# Shaping a minibinder against a prolyl-tRNA synthetase associated domain

Target sequence: METSLNFRYTKEKVLDFLDKQGIPYHYKSHEAVYTMEEIERAGIISDGIVFKNLFLRDDKGKNHVLVSVPEAAHIDYKWLNEQVGLKRLGMASGERLEKYLGVEQGSVSPLGVLNDAEHEVLVVMDKKLSDDTEVVVHPNDNTMSVWMKYKDLKKLVTGLGNRLVLLEFEEEVVG

Starting binder sequence: MKEELIKKIREVLEMFYAQGTLNPLKESMIEDAVYFAGKLEEAEKLGISKEELRELVRKEAEKFVEEVKKSR

The two are predicted to dock like this:
């Protein structure tokens, strides 16, 4: 698709978008990170919450769901499917990541919906986090991390036109 | 047949890694991997309990994390 790269929100364009929306944030640049251990080693200091991000699709490949929730959240996928009205959600391929979120490997975050041309990706987030919680997300590039208020991230998603569903997840209890 | 189960678990772990900042050794992520591997069918064929499948996924995740560390 000859026009796809020109409309892609790179990390710089994500920050420019946040500035234009008047959304307060701060950021840190670092080496590429792929795991929580690497995030800790990169010296990324956060009062906020780091998400796990799971980009999923239904069994027919027509509907896409981005689940962005605290890492410890226990997800009952059968229940999740019912809550969002879809069947057998599975992990989406790298081709789908690029098509719907405009990101390469390692960079999935809710800010990826800036690249969702039709705003078809359904976003699932945690109902229990307070609006004033600071969250840490990649601006479509895993060499940078952005801190912003949860309320602003939710408003960004819905303001773009993506459906946002807030669900209550239980943490895994050992024992 | 265990080899095929390990292969599929491995594929899921690679997809987690491809999707980004993940902690595949955390119990919630182990549970996610069990689900996406679709391994209940294959575990049933092998007579493996859900607990045994979870432990197999954890073992493979430990190997995967060590491999990622060494590749850096």
């Amino acid at each position: 698709m000859e026009t796809s790269l020109n409309f892609r929100y790179t990390k710089e364009k994500v920050l420019d978008f946040l500035d234009k929306q008047g959304i307060p944030y701060h950021y840190k640049s670092h080496e590429a990170v792929y795991t929580m251990e690497e995030i800790e080693r990169a010296g990324i200091i956060s009062d906020g919450i780091v998400f796990k991000n799971l980009f999923l699709r239904d069994d027919k490949g027509k509907n896409h769901v981005l689940v962005s929730v605290p890492e410890a959240a226990h997800i009952d996928y059968k229940w999740l499917n019912e809550q969002v009205g879809l069947k057998r959600l599975g992990m989406a391929s790298g081709e789908r990541l690029e098509k719907y979120l405009g990101v390469e490997q390692g960079s999935v975050s809710p800010l990826g919906v800036l690249n969702d041309a039709e705003h078809e990706v359904l976003v699932v987030m945690d109902k229990k986090l307070s609006d004033d919680t600071e969250v840490v997300v990649h601006p479509n590039d895993n060499t940078m991390s952005v801190w912003m208020k949860y309320k602003d991230l939710k408003k960004l998603v819905t303001g773009l036109g993506n459906r946002l569903v807030l669900l209550e997840f239980e943490e895994e209890v050992v024992g | 047949m265990k080899e095929e189960l390990i292969k599929k678990i491995r594929e899921v772990l690679e997809m987690f890694y491809a999707q980004g900042t993940l902690n595949p050794l955390k119990e919630s992520m182990i549970e996610d991997a069990v689900y996406f591997a679709g391994k209940l069918e294959e575990a049933e064929k092998l007579g493996i309990s859900k607990e045994e499948l979870r432990e197999l996924v954890r073992k493979e995740a430990e190997k995967f994390v060590e491999e990622v560390k060494k590749s850096r």

The target is a prolyl-tRNA synthetase associated domain-containing protein from Lachnospiraceae, and the binder is a helical miniprotein of 72 residues. The end of the binder's first helix lies against target Leu54, Phe55 and Met91, and the following loop passes target Met36 and Glu71. The second helix meets target Lys52, His74 and Tyr77, while the binder's C-terminal end reaches target Tyr34, Glu37 and Glu38.

All structures and binding effects here are computed estimates that only experiments could confirm. Each variant is made from, and compared with, the parent sequence, meaning the best design up to that point.

## 1. Leu22 to Ala, Ser28 to Lys, Phe36 to Leu, Lys69 to Pro

Changing Leu22 to Ala, Ser28 to Lys, Phe36 to Leu and Lys69 to Pro gives a variant that ranks far worse. It cannot be placed reliably on the target, so only the old contacts offer clues. Phe36 had covered target Leu56, Tyr77, Gly90 and Met91, a patch that leucine may fill less well. Proline cannot keep Lys69's salt bridge to target Glu37 and may distort the last helix.

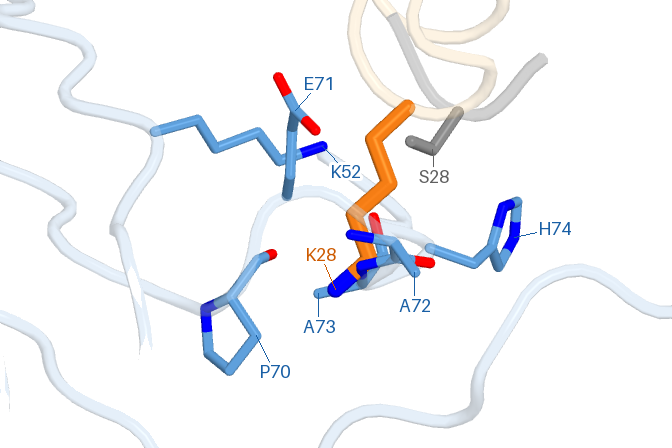
Ser28 to Lys, laid onto the earlier design's pose near target Lys52, Glu71 and His74, with the old side chain gray, the new one orange and target residues blue. Only one of the repeated predictions is pictured each time, with dashes for its possible hydrogen bonds; a bond that most other predictions lack is treated as absent in the text.

## 2. Tyr35 to Leu

With Tyr35 to Leu, the design is predicted to bind worse. Both side chains rest against target Tyr77 from the second helix, but a flat aromatic ring probably suits that partner better than branched leucine. Elsewhere, binder Ser28 trades its hydrogen bond to the target Glu71 backbone for one to target Glu172.

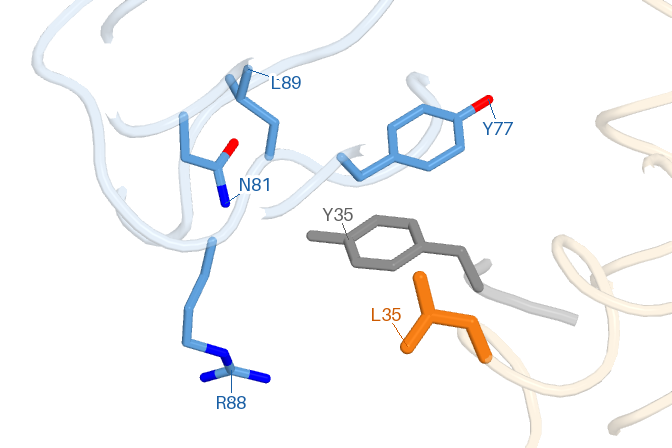
Tyr35 to Leu beside target Tyr77, Asn81 and Leu89.

## 3. Thr21 to Gly, Glu27 to Val

Thr21 to Gly together with Glu27 to Val scores below the parent sequence. Both positions only graze the target, before and after, but binder Glu31 loses its hydrogen bond to target His74, and binder Phe36 leaves target Leu56. Glycine may loosen the loop, or valine may start the second helix poorly; the effects cannot be separated.

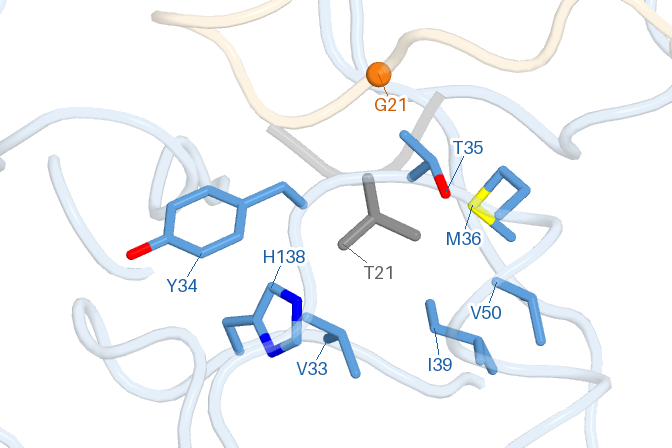
Thr21 to Gly near target Tyr34, Thr35 and Met36.

## 4. Thr21 to Ile, Ser28 to Arg

The pairing of Thr21 to Ile and Ser28 to Arg ranks about level with the parent sequence and is not kept. Ile21 reaches the hydrophobic target Leu54. Arg28 hydrogen-bonds to target His74 and lies against target Glu172, giving up serine's bond to the target Glu71 backbone. Binder Phe16 loses its own contact with Leu54, so gains and losses may cancel.

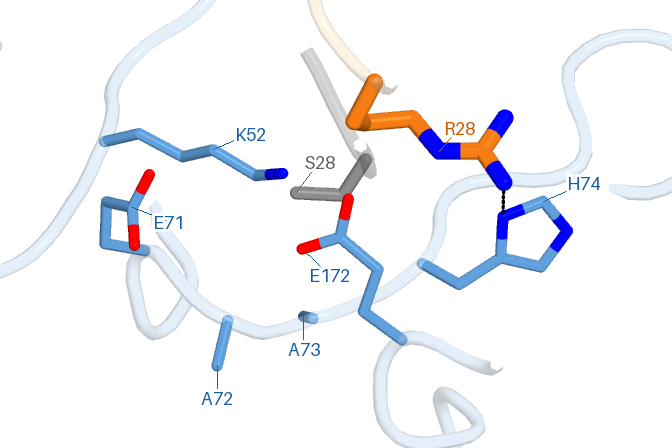
Ser28 to Arg among target Glu71, His74 and Glu172.

## 5. Gln19 to Glu, Lys69 to Asn

A variant carrying Gln19 to Glu and Lys69 to Asn is expected to be a much weaker binder. No dependable bound structure emerges. Gln19 had sat among target Phe55, Leu97 and Val108, hydrogen-bonding to the target backbone at Phe55 and Ala92. Glutamate lacks the amide donor and would bring charge into nonpolar surroundings, a plausible penalty. Asn69 also lacks the charge that paired with target Glu37.

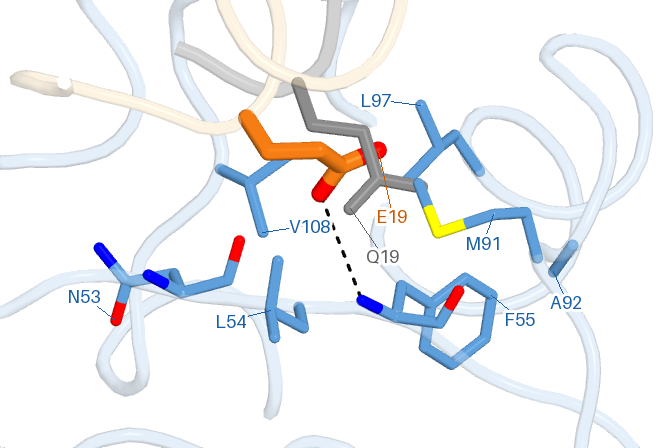
Gln19 to Glu with target Phe55, Ala92, Leu97 and Val108.

## 6. Phe16 to Tyr, Gly20 to Thr, Leu22 to Gly, Tyr35 to Val

Combining Phe16 to Tyr, Gly20 to Thr, Leu22 to Gly and Tyr35 to Val makes the design rank far lower. Its position on the target is too uncertain to read contacts. Possible causes include a hydroxyl on the ring that met target Leu54 and Met91, altered loop geometry, and the loss of an aromatic partner for target Tyr77.

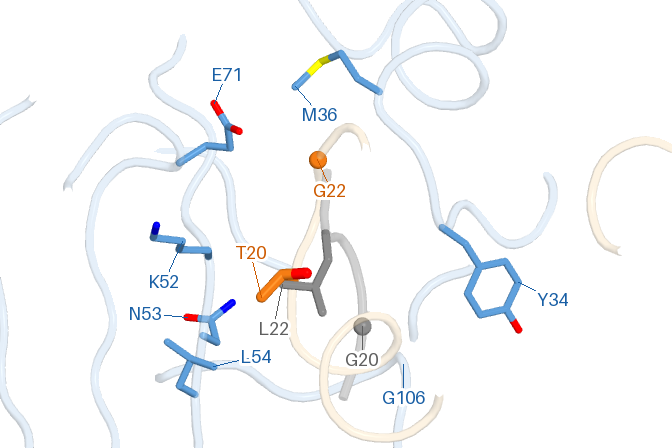
Leu22 to Gly and Gly20 to Thr near target Tyr34, Met36 and Gly106.

## 7. Glu27 to Pro

The replacement Glu27 to Pro ranks better and enters the parent sequence. Either residue only brushes target Glu172, so the benefit is probably indirect. Proline is well suited to the start of a helix and may steady the preceding loop, while removing a negative charge near Glu172. Binder Tyr17 and Leu22 now meet target Thr35, and binder Thr21 meets target Asn53, although binder Met29 leaves target Lys52.

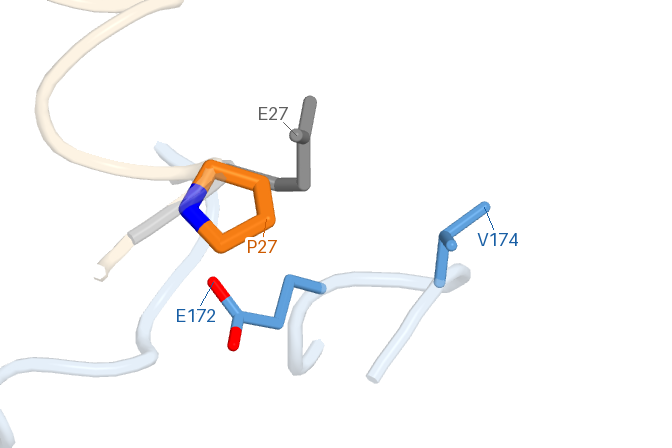
Glu27 to Pro beside target Glu172 and Val174.

## 8. Gln19 to His, Lys26 to Arg

With Gln19 to His and Lys26 to Arg, the variant is predicted to bind better, and both are carried forward. His19 keeps the hydrogen bond to the target Phe55 backbone, drops the one to target Ala92 and adds contact with target Leu54. Where Lys26 simply leaned on target Glu71, Arg26 forms salt bridges with it and with target Glu172. Fuller packing, better charge pairing or both could explain the gain.

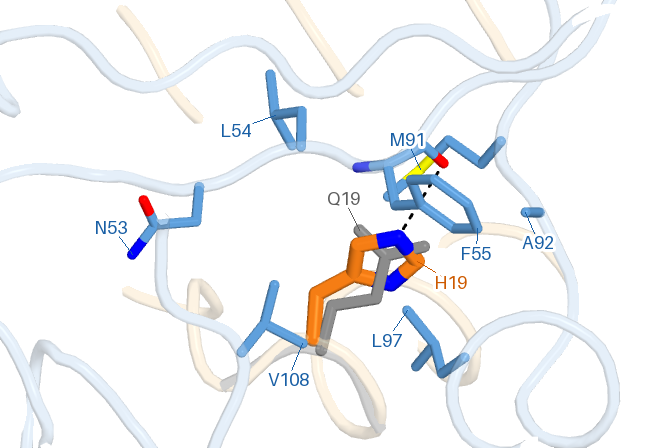
Gln19 to His among target Leu54, Phe55, Met91 and Leu97.

## 9. Thr21 to Lys, Leu22 to Val

Thr21 to Lys plus Leu22 to Val scores far below the parent sequence. Position 21 moves from target Met36, Lys52 and Asn53 to target Ile39, Val50 and His138. Val22 hardly reaches the target and lacks leucine's backbone hydrogen bonds with target Met36 and Glu37. Binder Asn23 also loses its bonds to target Glu40 and Glu71, suggesting that the loop is unseated.

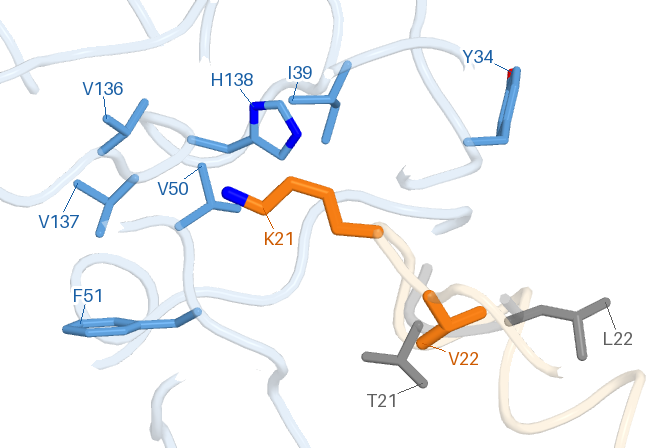
Thr21 to Lys and Leu22 to Val with target Tyr34, Ile39, Val50 and His138.

## 10. Gly20 to Met, Leu25 to Gln, Asp32 to Ser, Phe36 to Asp

The set Gly20 to Met, Leu25 to Gln, Asp32 to Ser and Phe36 to Asp ranks much worse. Met20 presses against target Tyr34 and its neighbours, and position 25 shifts from target Glu37 to target Gly175, implying a rearranged loop. Ser32 loses the salt bridge to target Lys52, and Asp36 all but vacates the nonpolar patch around target Met91. Any of these could contribute.

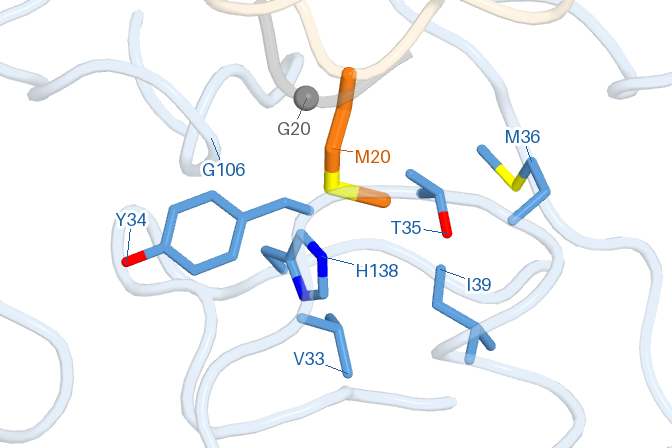
Gly20 to Met near target Val33, Tyr34, Ile39 and Gly106.

## 11. Ala18 to Ile, Ser28 to Ala, Met29 to Phe, Glu31 to Asp

After Ala18 to Ile, Ser28 to Ala, Met29 to Phe and Glu31 to Asp, the design is expected to be a stronger binder and becomes the parent sequence. Ile18 adds contact with target Gln105 while keeping the backbone bond to target Gly106. Ala28 gives up serine's side-chain hydrogen bonds but fits against target Ala72. Asp31 hydrogen-bonds to target His74, which Glu31 no longer held. Position 29 has no lasting target contact either way. The credit belongs to the group.

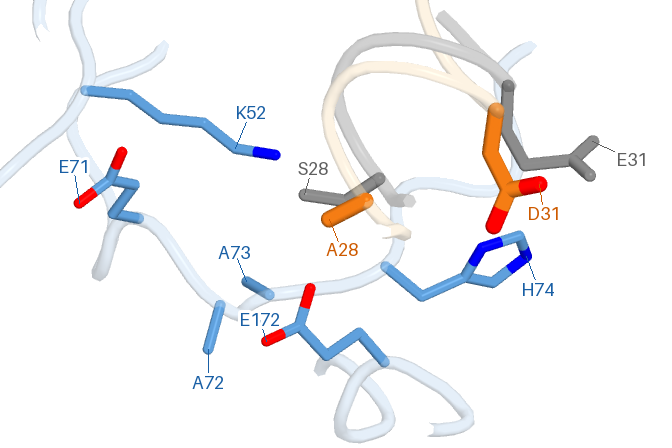
Ser28 to Ala and Glu31 to Asp beside target Ala72, His74 and Glu172.

## 12. Leu22 to Thr

On its own, Leu22 to Thr ranks lower. Threonine gains contact with target Tyr34 and Ile39 and keeps the backbone bond with target Met36, but loses the one with target Glu37. Binder Thr21 also slips off target Met36 and Lys52. Threonine, like valine, branches close to the backbone, which may disturb the loop's alignment.

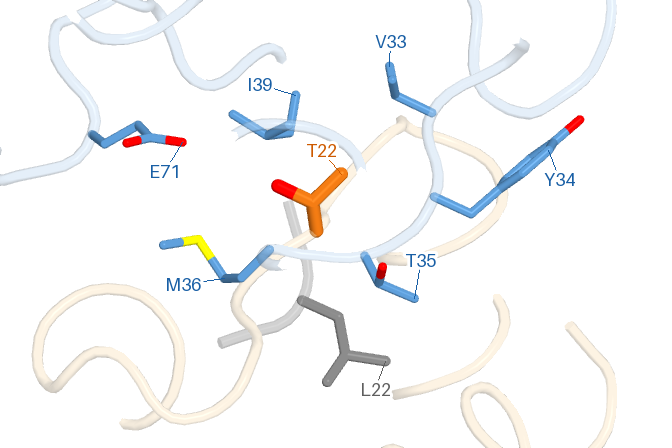
Leu22 to Thr near target Tyr34, Thr35 and Ile39, with the old binder laid onto the new pose.

## 13. Asp32 to Gly

The Asp32 to Gly variant is predicted to bind worse. Aspartate offers a salt bridge to target Lys52 and a hydrogen bond to target Tyr77, and glycine can supply neither. That loss is the likeliest cause, though a flexible glycine may also destabilize the second helix.

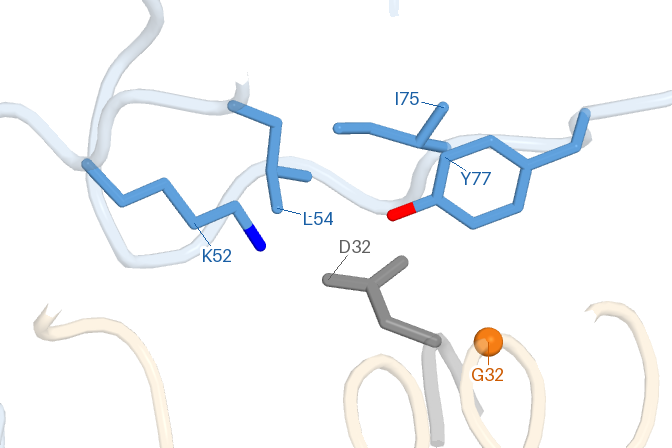
Asp32 to Gly beside target Lys52 and Tyr77.

## 14. Gly20 to Asn

Changing Gly20 to Asn leaves the design scoring far below the parent sequence. Asparagine makes only glancing contacts, while binder Thr21 loses target Met36 and Lys52, and binder Leu22 loses target Thr35. The turn out of the first helix may need glycine's small size or its unusual range of backbone angles.

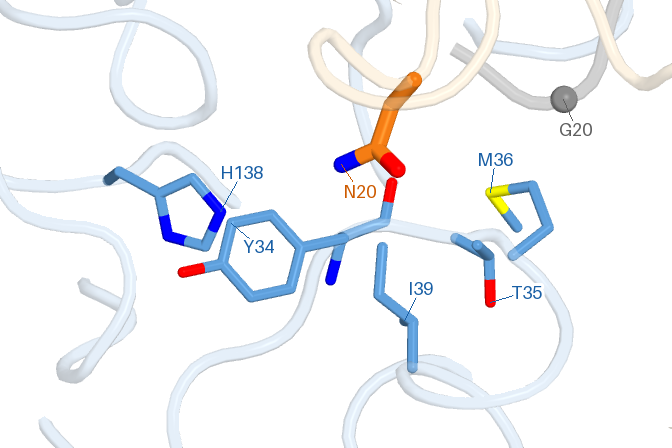
Gly20 to Asn near target Tyr34, Met36 and His138, with the old binder laid onto the new pose.

## 15. Lys69 to Leu

Lys69 to Leu ranks about the same, and the parent sequence keeps lysine. This residue in the last helix forms a salt bridge with target Glu37 but also lies near the positive target Arg41. Leucine, which just skims target Glu38, removes attraction and repulsion together, so the two may offset each other.

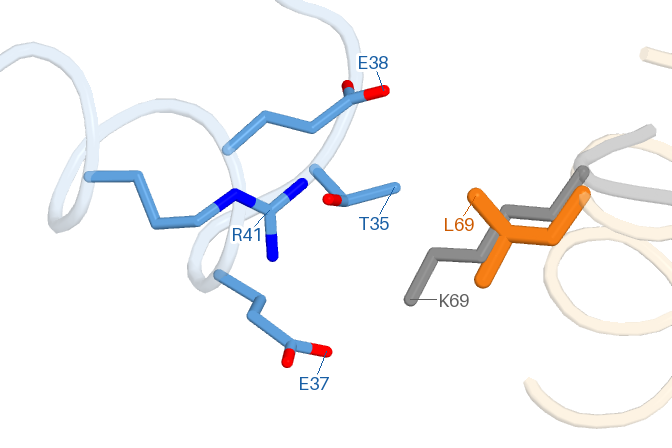
Lys69 to Leu with target Glu37, Glu38 and Arg41.

## 16. Gly20 to Thr

With Gly20 to Thr, a far weaker binder is expected. There is no trustworthy bound arrangement from which to explain this. Still, the result echoes asparagine here and supports the idea that the turn needs glycine. It also suggests that this replacement could have been enough to cause the drop in variant 6.

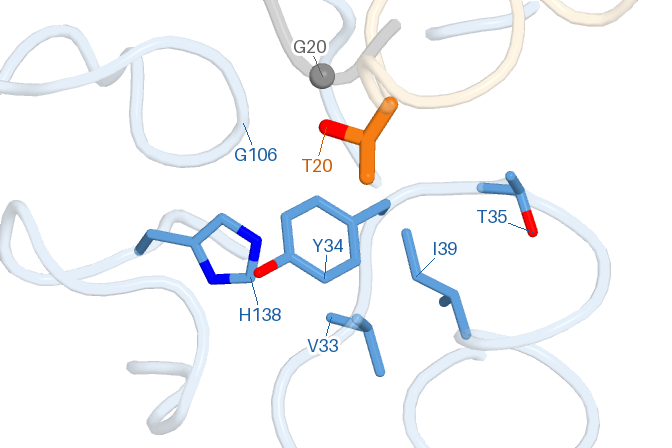
Gly20 to Thr near target Tyr34, Thr35 and Gly106.

## 17. Asp31 to Arg

Asp31 to Arg ranks worse than the parent sequence. The short aspartate lies against target His74 and hydrogen-bonds to it, whereas arginine has only faint contact with target His74 and Glu172. Losing that bond probably accounts for the result, and the new positive charge finds no salt bridge in return.

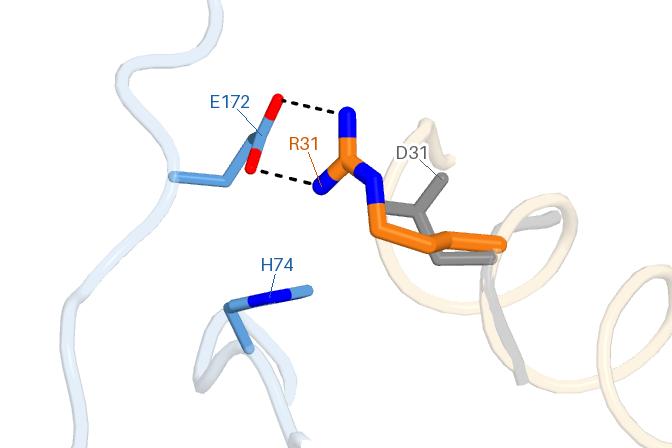
Asp31 to Arg beside target His74 and Glu172.

## 18. Ile18 to Ala, Asn23 to Phe

The variant with Ile18 to Ala and Asn23 to Phe ranks lower. Ala18 keeps the backbone bond to target Gly106 but no longer reaches target Gln105. Phe23 still lies on target Met36 and Glu37, yet cannot make asparagine's hydrogen bonds to target Glu40 and Glu71. Either loss may matter.

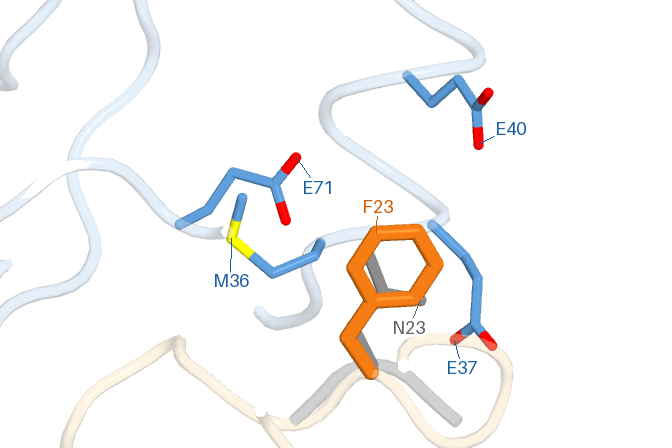
Asn23 to Phe among target Met36, Glu37, Glu40 and Glu71.

## The resulting design

The best design is variant 11, which ranks far above the start and has a confidently predicted interface. It carries Ala18 to Ile, Gln19 to His, Lys26 to Arg, Glu27 to Pro, Ser28 to Ala, Met29 to Phe and Glu31 to Asp.

Final binder sequence: MKEELIKKIREVLEMFYIHGTLNPLRPAFIDDAVYFAGKLEEAEKLGISKEELRELVRKEAEKFVEEVKKSR

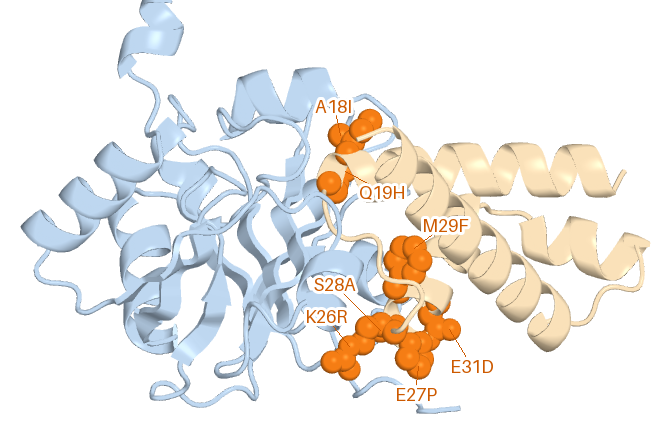
The whole final complex, with the target pale blue, the binder pale orange and side chains that differ from the start as orange spheres.

## What this target wants from a binder

On the first helix, the predictions favor a design with hydrophobic Met15 and Phe16 against target Met91, Ile18 against target Gln105, and a hydrogen-bond donor such as His19 for the target Phe55 backbone. In the loop, they favor glycine at 20 most clearly, followed by Thr21 and Leu22, whose backbone pairs with target Met36 and Glu37. Polar Asn23 and positive Arg26 complement the acidic target patch of Glu40, Glu71 and Glu172.

On the second helix, they favor proline at 27, aspartate at 31 for target His74, aspartate at 32 for target Lys52 and Tyr77, and aromatic rings at 35 and 36 around that tyrosine. Single replacements support the choices at 20, 22, 27, 31, 32 and 35; the rest are inferred from contacts or grouped changes. Position 69 tolerates leucine.

The predictions argue against adding a side chain at 20, branching near the backbone at 22, removing the acids at 31 or 32, and trading the ring at 35 for an aliphatic group. Less certainly, they also disfavor charged residues at 19, 21 and 36.